Interviewer: A tryptophan stands out on a strand of the bacterial ribosomal silencing factor RsfS, in a site that also includes aspartate-rich loops.

The target is: MMQAQALLDLVKGTLLDSKGRDVHVLDVQKLTDITDFMVIVSGTSNVHIRSMTEKLVEAMHKQNLRPMGVEGTDPGDWVLIDCGDVVVHLMRPQTRDFYSLEKLWYSGKASDVLNV

The starting minibinder is: MRRDERERIEDAIENAEEFLENLLEKEGASPAALYLVALALIDKIVEQPKNRPSLSEIVEMIRSAADDKEHEIIREVLEAAARRILRRLRRRQ

Structure prediction before any mutation:
């Protein structure tokens, strides 16, 4: 079983190699039991986001890991990849700004995400 | 599980389902948002460490509360969230 830090490093490396933009890591271990780290990255198009998704899933498979869930590949403007100890958000910049996930975790409960 | 605690959890599940139904009906709700919100809601429902429901108990309560076929995706996302959260909490015990 891969440790959360090693999984985080795999995720960050894969996203950077796939030309992900503005990679931001949130350590949420003391804020929620959902996961240890949330990684948010911008993609330049829905196609780019789906490509990064495929590359990350492939990178995990090479380590004998599988995501617990992949959501939103259609339409592809926000894809969530649940890697267990790391949850990855691949987003178009406008979508990322609109939902402001970084602010959500510092300001309180995730139930507030969808009041925007 | 105690009866009062089961009633609390059932009420919270019903509220979570209503919240997710409203979210799904809003124009623009994304599958990622539904999953993330479902995770957050289940996390809140089961955060108490004592008398935490088993996976089978919470899935049964979700199915009992969400028998409206028009919103089958809500039941499915809540079940997935429950499996995910309870699996993670079991690892950390």
């Amino acid at each position: 079983m891969m440790q959360a830090q090693a999984l985080l490093d795999l995720v960050k490396g894969t996203l950077l190699d796939s030309k992900g933009r503005d990679v931001h890591v949130l350590d949420v271990q003391k804020l929620t039991d959902i996961t240890d780290f949330m990684v948010i990255v911008s993609g330049t198009s829905n196609v780019h986001i789906r490509s990064m998704t495929e590359k990350l899933v492939e990178a995990m498979h090479k380590q004998n890991l599988r995501p617990m869930g992949v959501e939103g590949t259609d339409p592809g403007d926000w894809v969530l990849i649940d890697c267990g100890d790391v949850v990855v958000h691949l987003m178009r910049p406008q979508t990322r700004d609109f939902y402001s996930l970084e602010k959500l975790w510092y300001s309180g409960k995730a139930s507030d995400v969808l009041n925007v | 599980m105690r009866r009062d605690e089961r009633e609390r959890i059932e009420d919270a599940i019903e509220n979570a389902e209503e919240f997710l139904e409203n979210l799904l009906e809003k124009e623009g709700a994304s599958p990622a948002a539904l999953y993330l919100v479902a995770l957050a809601l289940i996390d809140k429902i089961v955060e108490q460490p004592k008398n935490r429901p088993s996976l089978s108990e919470i899935v049964e309560m979700i199915r009992s509360a969400a028998d409206d076929k028009e919103h089958e995706i809500i039941r499915e996302v809540l079940e997935a969230a429950a499996r995910r959260i309870l699996r993670r909490l079991r690892r950390r015990q």

What kind of evidence do we have?

Designer: The structures are computer models, and every effect on binding is predicted from them rather than measured.

Interviewer: What does R84->N do in the binder's helix 4?

Designer: The design is predicted to bind far worse. R84 forms a salt bridge with target D82, rests on M68 and hydrogen-bonds to the backbone of I34 and G84. Asparagine probably cannot span those partners, and no reliable pose emerges.

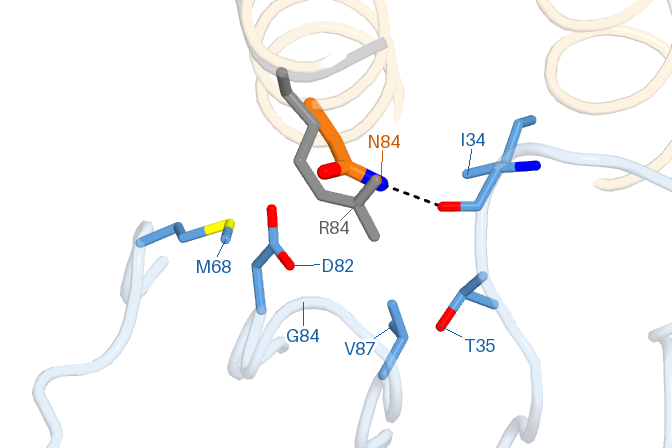
R84->N near target I34, D82 and G84, with the old side chain gray, the new one orange and target residues blue. Here and below, any dashes link polar atoms that lie close in one sampled model; the discussion ignores those that don't recur across predictions.

Interviewer: And Y35->N, in helix 2?

Designer: Predicted binding is far worse, with placement uncertain. Y35 lies against target E71 and L80 and hydrogen-bonds to D82, which likely takes a ring's breadth and reach.

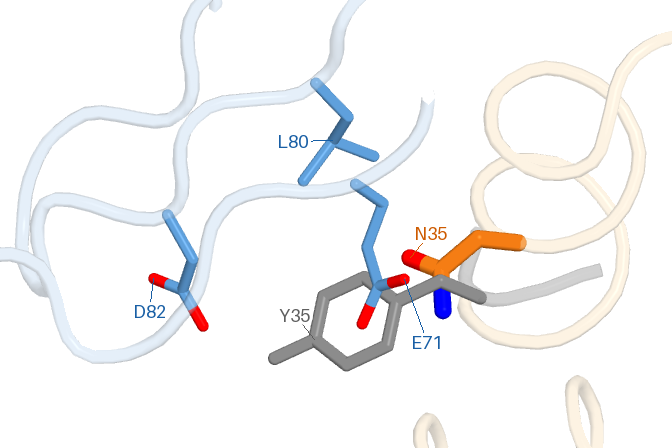
Y35->N beside target E71, L80 and D82.

Interviewer: What about L39->I, one turn along?

Designer: It is predicted to bind far worse and finds no convincing position. L39 touches target I34, and branching nearer the backbone may spoil that fit.

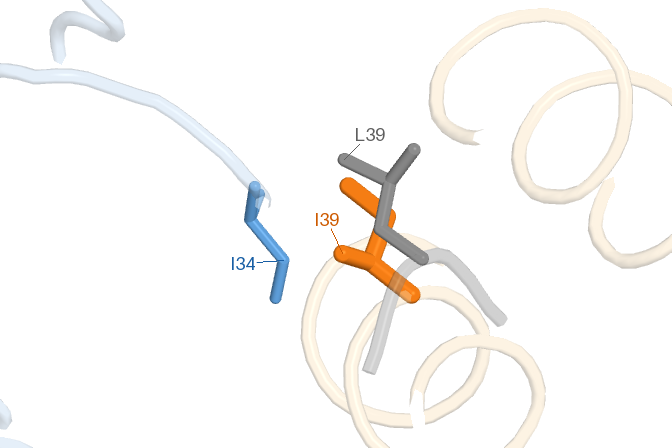
L39->I beside target I34.

Interviewer: How do R88->N and R92->H fare together in helix 4?

Designer: Far worse, by prediction, with no settled pose. R88 pairs with target D36 and D85, and R92 with D33. Losing positive charge plausibly hurts, though the swaps cannot be judged separately.

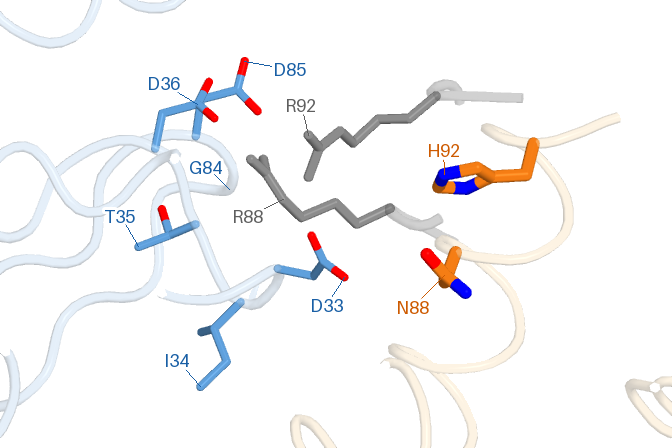
R88->N and R92->H overlaid on the earlier pose, near target D33, D36 and D85.

Interviewer: And R92->W alone?

Designer: That design is also predicted to bind far worse and cannot be placed reliably. A neutral ring presumably cannot replace the salt bridge to target D33.

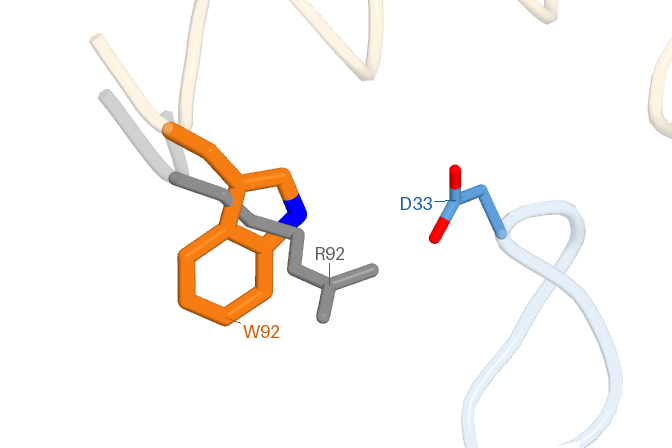
R92->W beside target D33.

Interviewer: What about Y35->S with R92->K?

Designer: The pair is predicted to bind far worse, with its pose unresolved. Lysine keeps the charge that meets target D33, so I suspect the ring missing from target L80, but either swap could contribute.

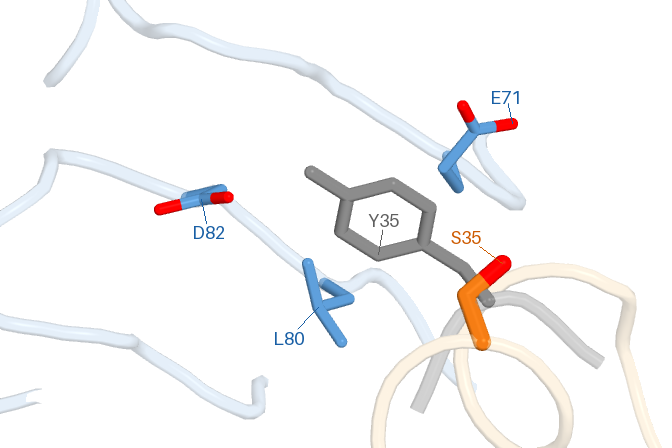
Y35->S beside target E71, L80 and D82.

Interviewer: What happens with D43->L in helix 2?

Designer: Predicted binding is far worse, without a trustworthy pose. D43 sits near the like charge of target D33, but also hydrogen-bonds to T32. That bond may outweigh the repulsion.

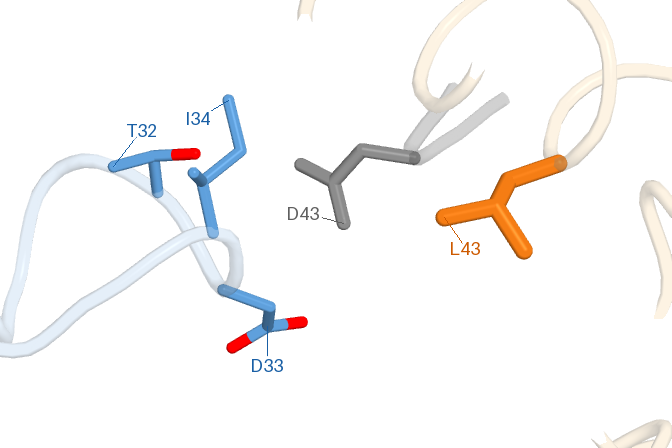
D43->L overlaid on the earlier pose, near target T32, D33 and I34.

Interviewer: How about S30->P in a loop, with E47->R in helix 2?

Designer: This is predicted to bind better and replaces the start as the best design so far. S30 only grazes target W78, whereas P30 rests on W78 and Y99. E47 has no steady partner, while R47 forms a salt bridge with target D33, and binder R92 switches from D33 to target D36. Either packing or charge could explain the gain, and both swaps carry forward.

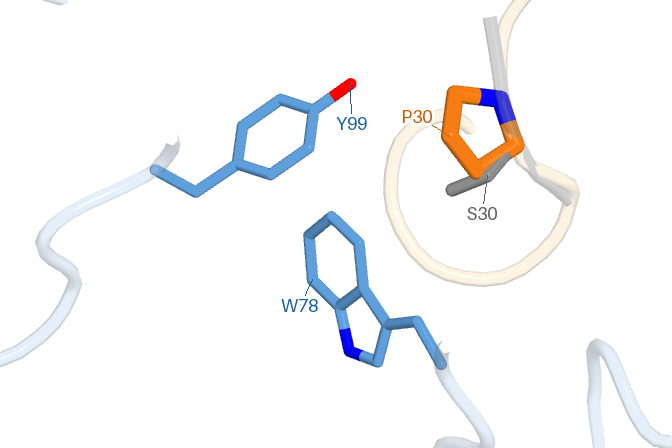
S30->P beside target W78 and Y99.

Interviewer: From there, what about L36->E in helix 2 with R87->I in helix 4?

Designer: The design is predicted to bind far worse, with no dependable placement. L36 touches target H89, while R87 has no steady contact here. Burying a charge at 36 is a plausible cause, though not isolated.

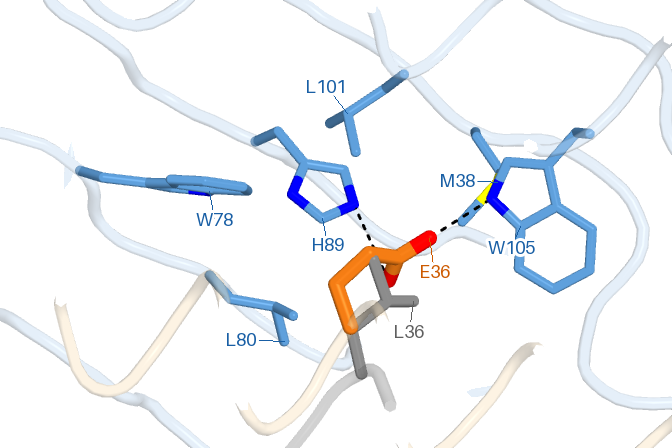
L36->E among target W78, L80, H89 and W105.

Interviewer: And R88->K?

Designer: Despite keeping the charge, it is predicted to bind far worse. Lysine still meets target I34 and D85, but loses T35, the D36 salt bridge and the hydrogen bond to D33's backbone. Arginine's forked tip seems necessary to serve so many partners.

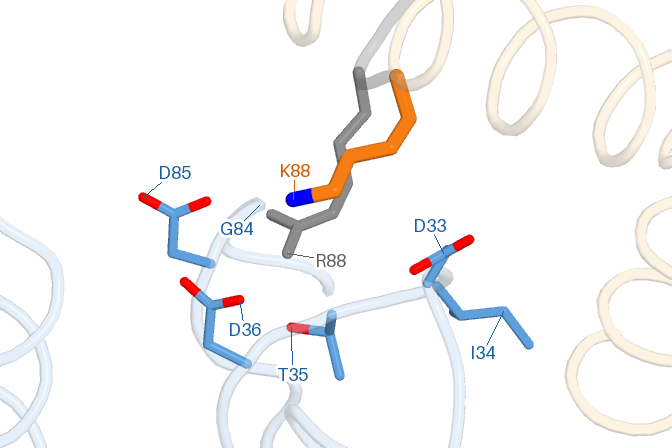
R88->K among target D33, I34, D36 and D85.

Interviewer: What does R84->N do on this background?

Designer: It is predicted to bind far worse. N84 engages target M68, including its backbone, but gives up D82 and the backbone bonds to I34 and G84, apparently a poor trade.

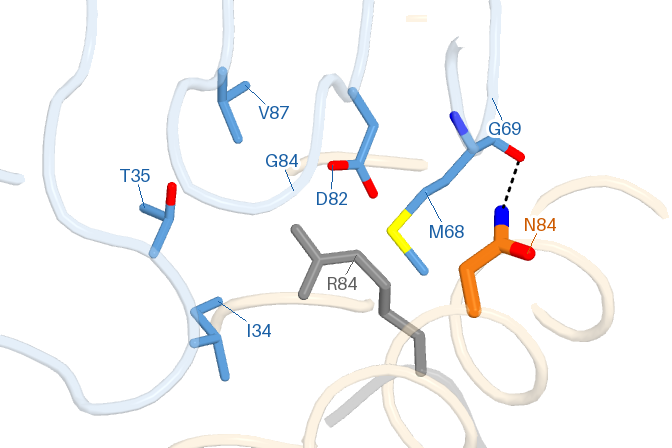
R84->N near target I34, M68, D82 and G84.

Interviewer: And R84->Q with R92->Y?

Designer: Far worse binding is predicted, and the pose is uncertain. Neither neutral replacement can keep the salt bridges to target D82 and D36, and either loss could matter.

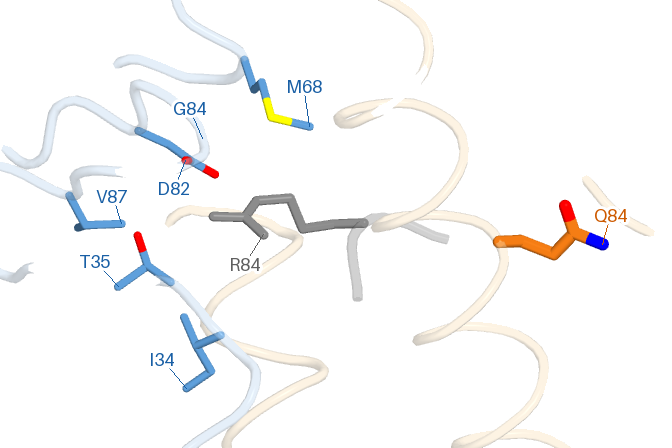
R84->Q overlaid on the earlier pose, near target M68 and D82.

Interviewer: What about L89->M in helix 4?

Designer: It is predicted to bind worse. Leucine leans on target D33, while methionine holds no steady contact, perhaps because it is more flexible.

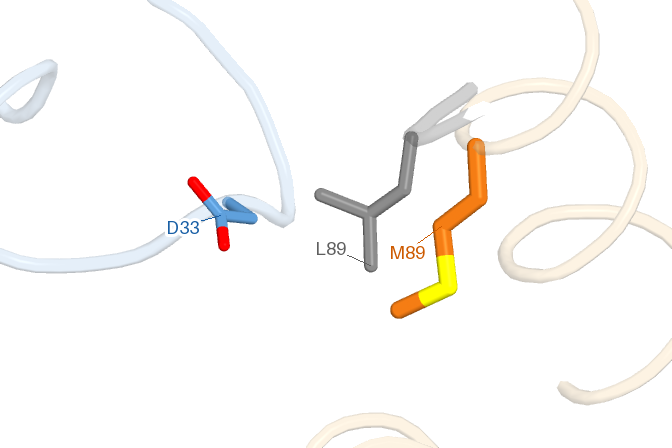
L89->M beside target D33.

Interviewer: How does A40->Q fare in helix 2?

Designer: Predicted binding is about the same, so alanine stays. A40 skims target I34, and glutamine only brushes T32, I34, Y106 and A110. Binder F19 and L41 gain contacts while D43 loses its hydrogen bonds, changes that may cancel.

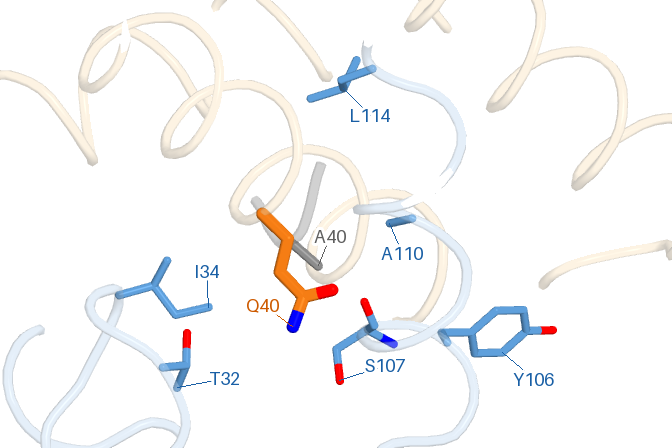
A40->Q among target T32, I34, Y106 and A110.

Interviewer: And F19->I in helix 1, with P31->S in helix 2?

Designer: Together they are predicted to bind far worse, with no clear pose. F19 has no steady contact, and P31 touches only target G72. Those contacts do not explain so large a drop.

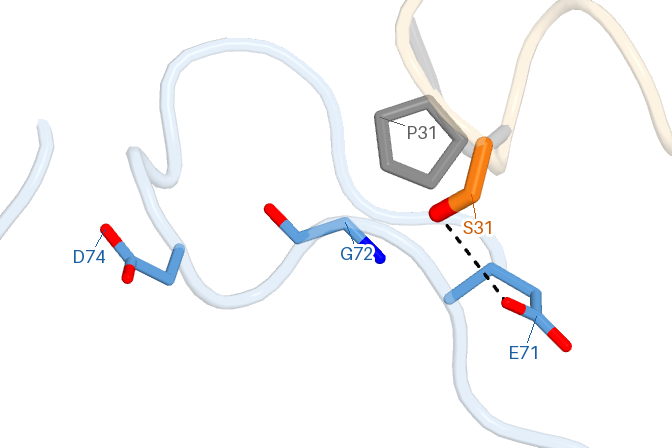
P31->S near target E71, G72 and D74.

Interviewer: What does R47->Y do?

Designer: It is predicted to bind far worse. The salt bridge with target D33 gives way to a glancing touch, and the binder shifts. That suggests the positive charge matters here.

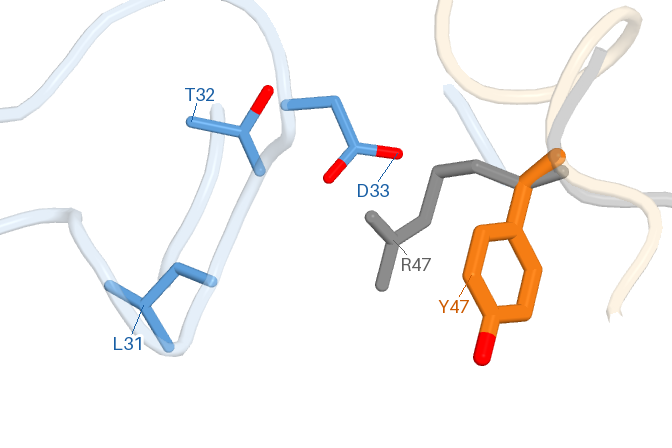
R47->Y near target L31, T32 and D33.

Interviewer: What about A40->M?

Designer: This design is predicted to bind better and becomes the best design so far. Where alanine hardly reaches target I34, methionine nestles against I34, L104, W105, A110 and L114. Glutamine is similar in length but polar, so the gain likely comes from filling a hydrophobic pocket with a matching side chain.

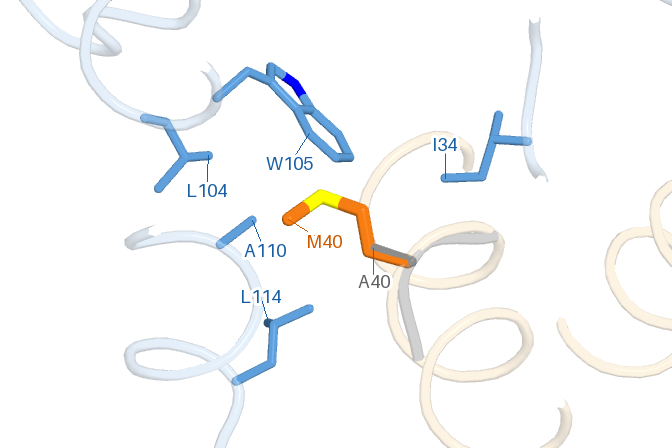
A40->M among target I34, L104, W105, A110 and L114.

Interviewer: With M40 kept, what does A32->P do early in helix 2?

Designer: Better binding is predicted, making this the best design so far. Proline keeps alanine's contact with target W78 and adds E71 and G72, although binder P31 and L36 lose contacts. A helix's first turn tolerates proline, so it may add packing with little structural cost.

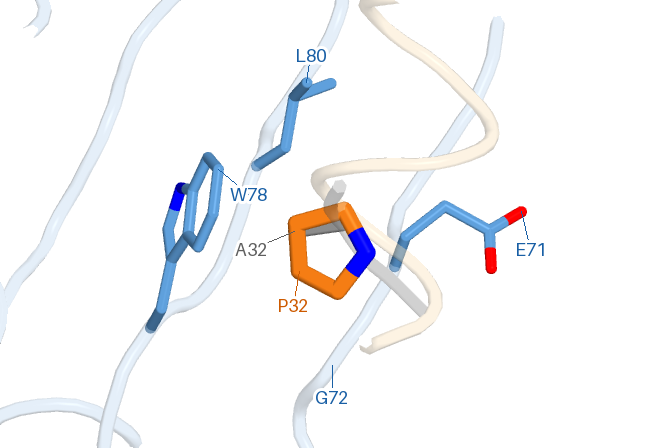
A32->P beside target E71, G72 and W78.

Interviewer: And R84->N on that design?

Designer: It is predicted to bind far worse, so arginine stays. N84 retains only the contact with target M68. Gains elsewhere apparently cannot cover the lost salt bridge and backbone bonds.

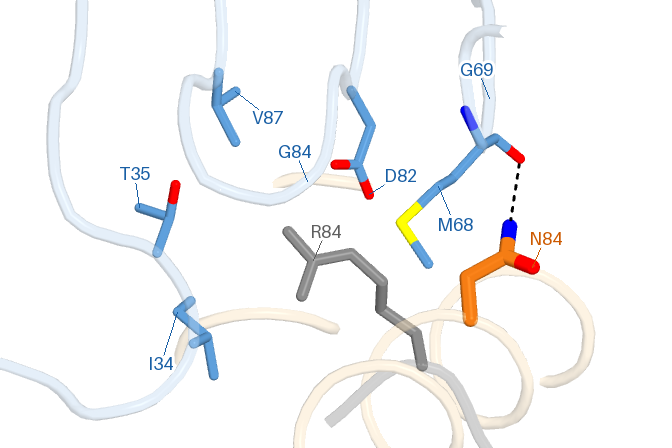
R84->N near target I34, M68, D82 and G84.

Interviewer: Which design is best overall?

Designer: The one carrying S30->P, A32->P, A40->M and E47->R. It is predicted to bind far better than the start, with a confidently modelled interface.

Its sequence is: MRRDERERIEDAIENAEEFLENLLEKEGAPPPALYLVALMLIDKIVRQPKNRPSLSEIVEMIRSAADDKEHEIIREVLEAAARRILRRLRRRQ

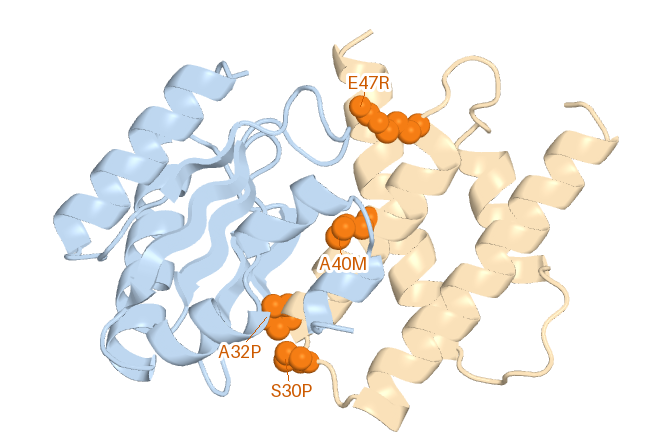
The final complex, with the target pale blue, the binder pale orange and side chains changed from the start as orange spheres.

Interviewer: What does this target want from a binder?

Designer: The predictions favor arginines facing its aspartates: binder R84 at target D82, R88 and R92 at D36 and D85, and R47 at D33. They also favor binder M40 in the hydrophobic pocket, L39 against target I34, Y35 across target L80 and D82, and D43 hydrogen-bonded to target T32. Prolines at binder 30 and 32 appear to suit target W78, although P30's benefit is never isolated.

They argue against shortening or neutralizing those arginines, even using lysine at 88, and against shrinking Y35 or putting leucine at 43. Similar-looking swaps at L39 and L89 also cost predicted binding, so shape appears to matter alongside chemistry.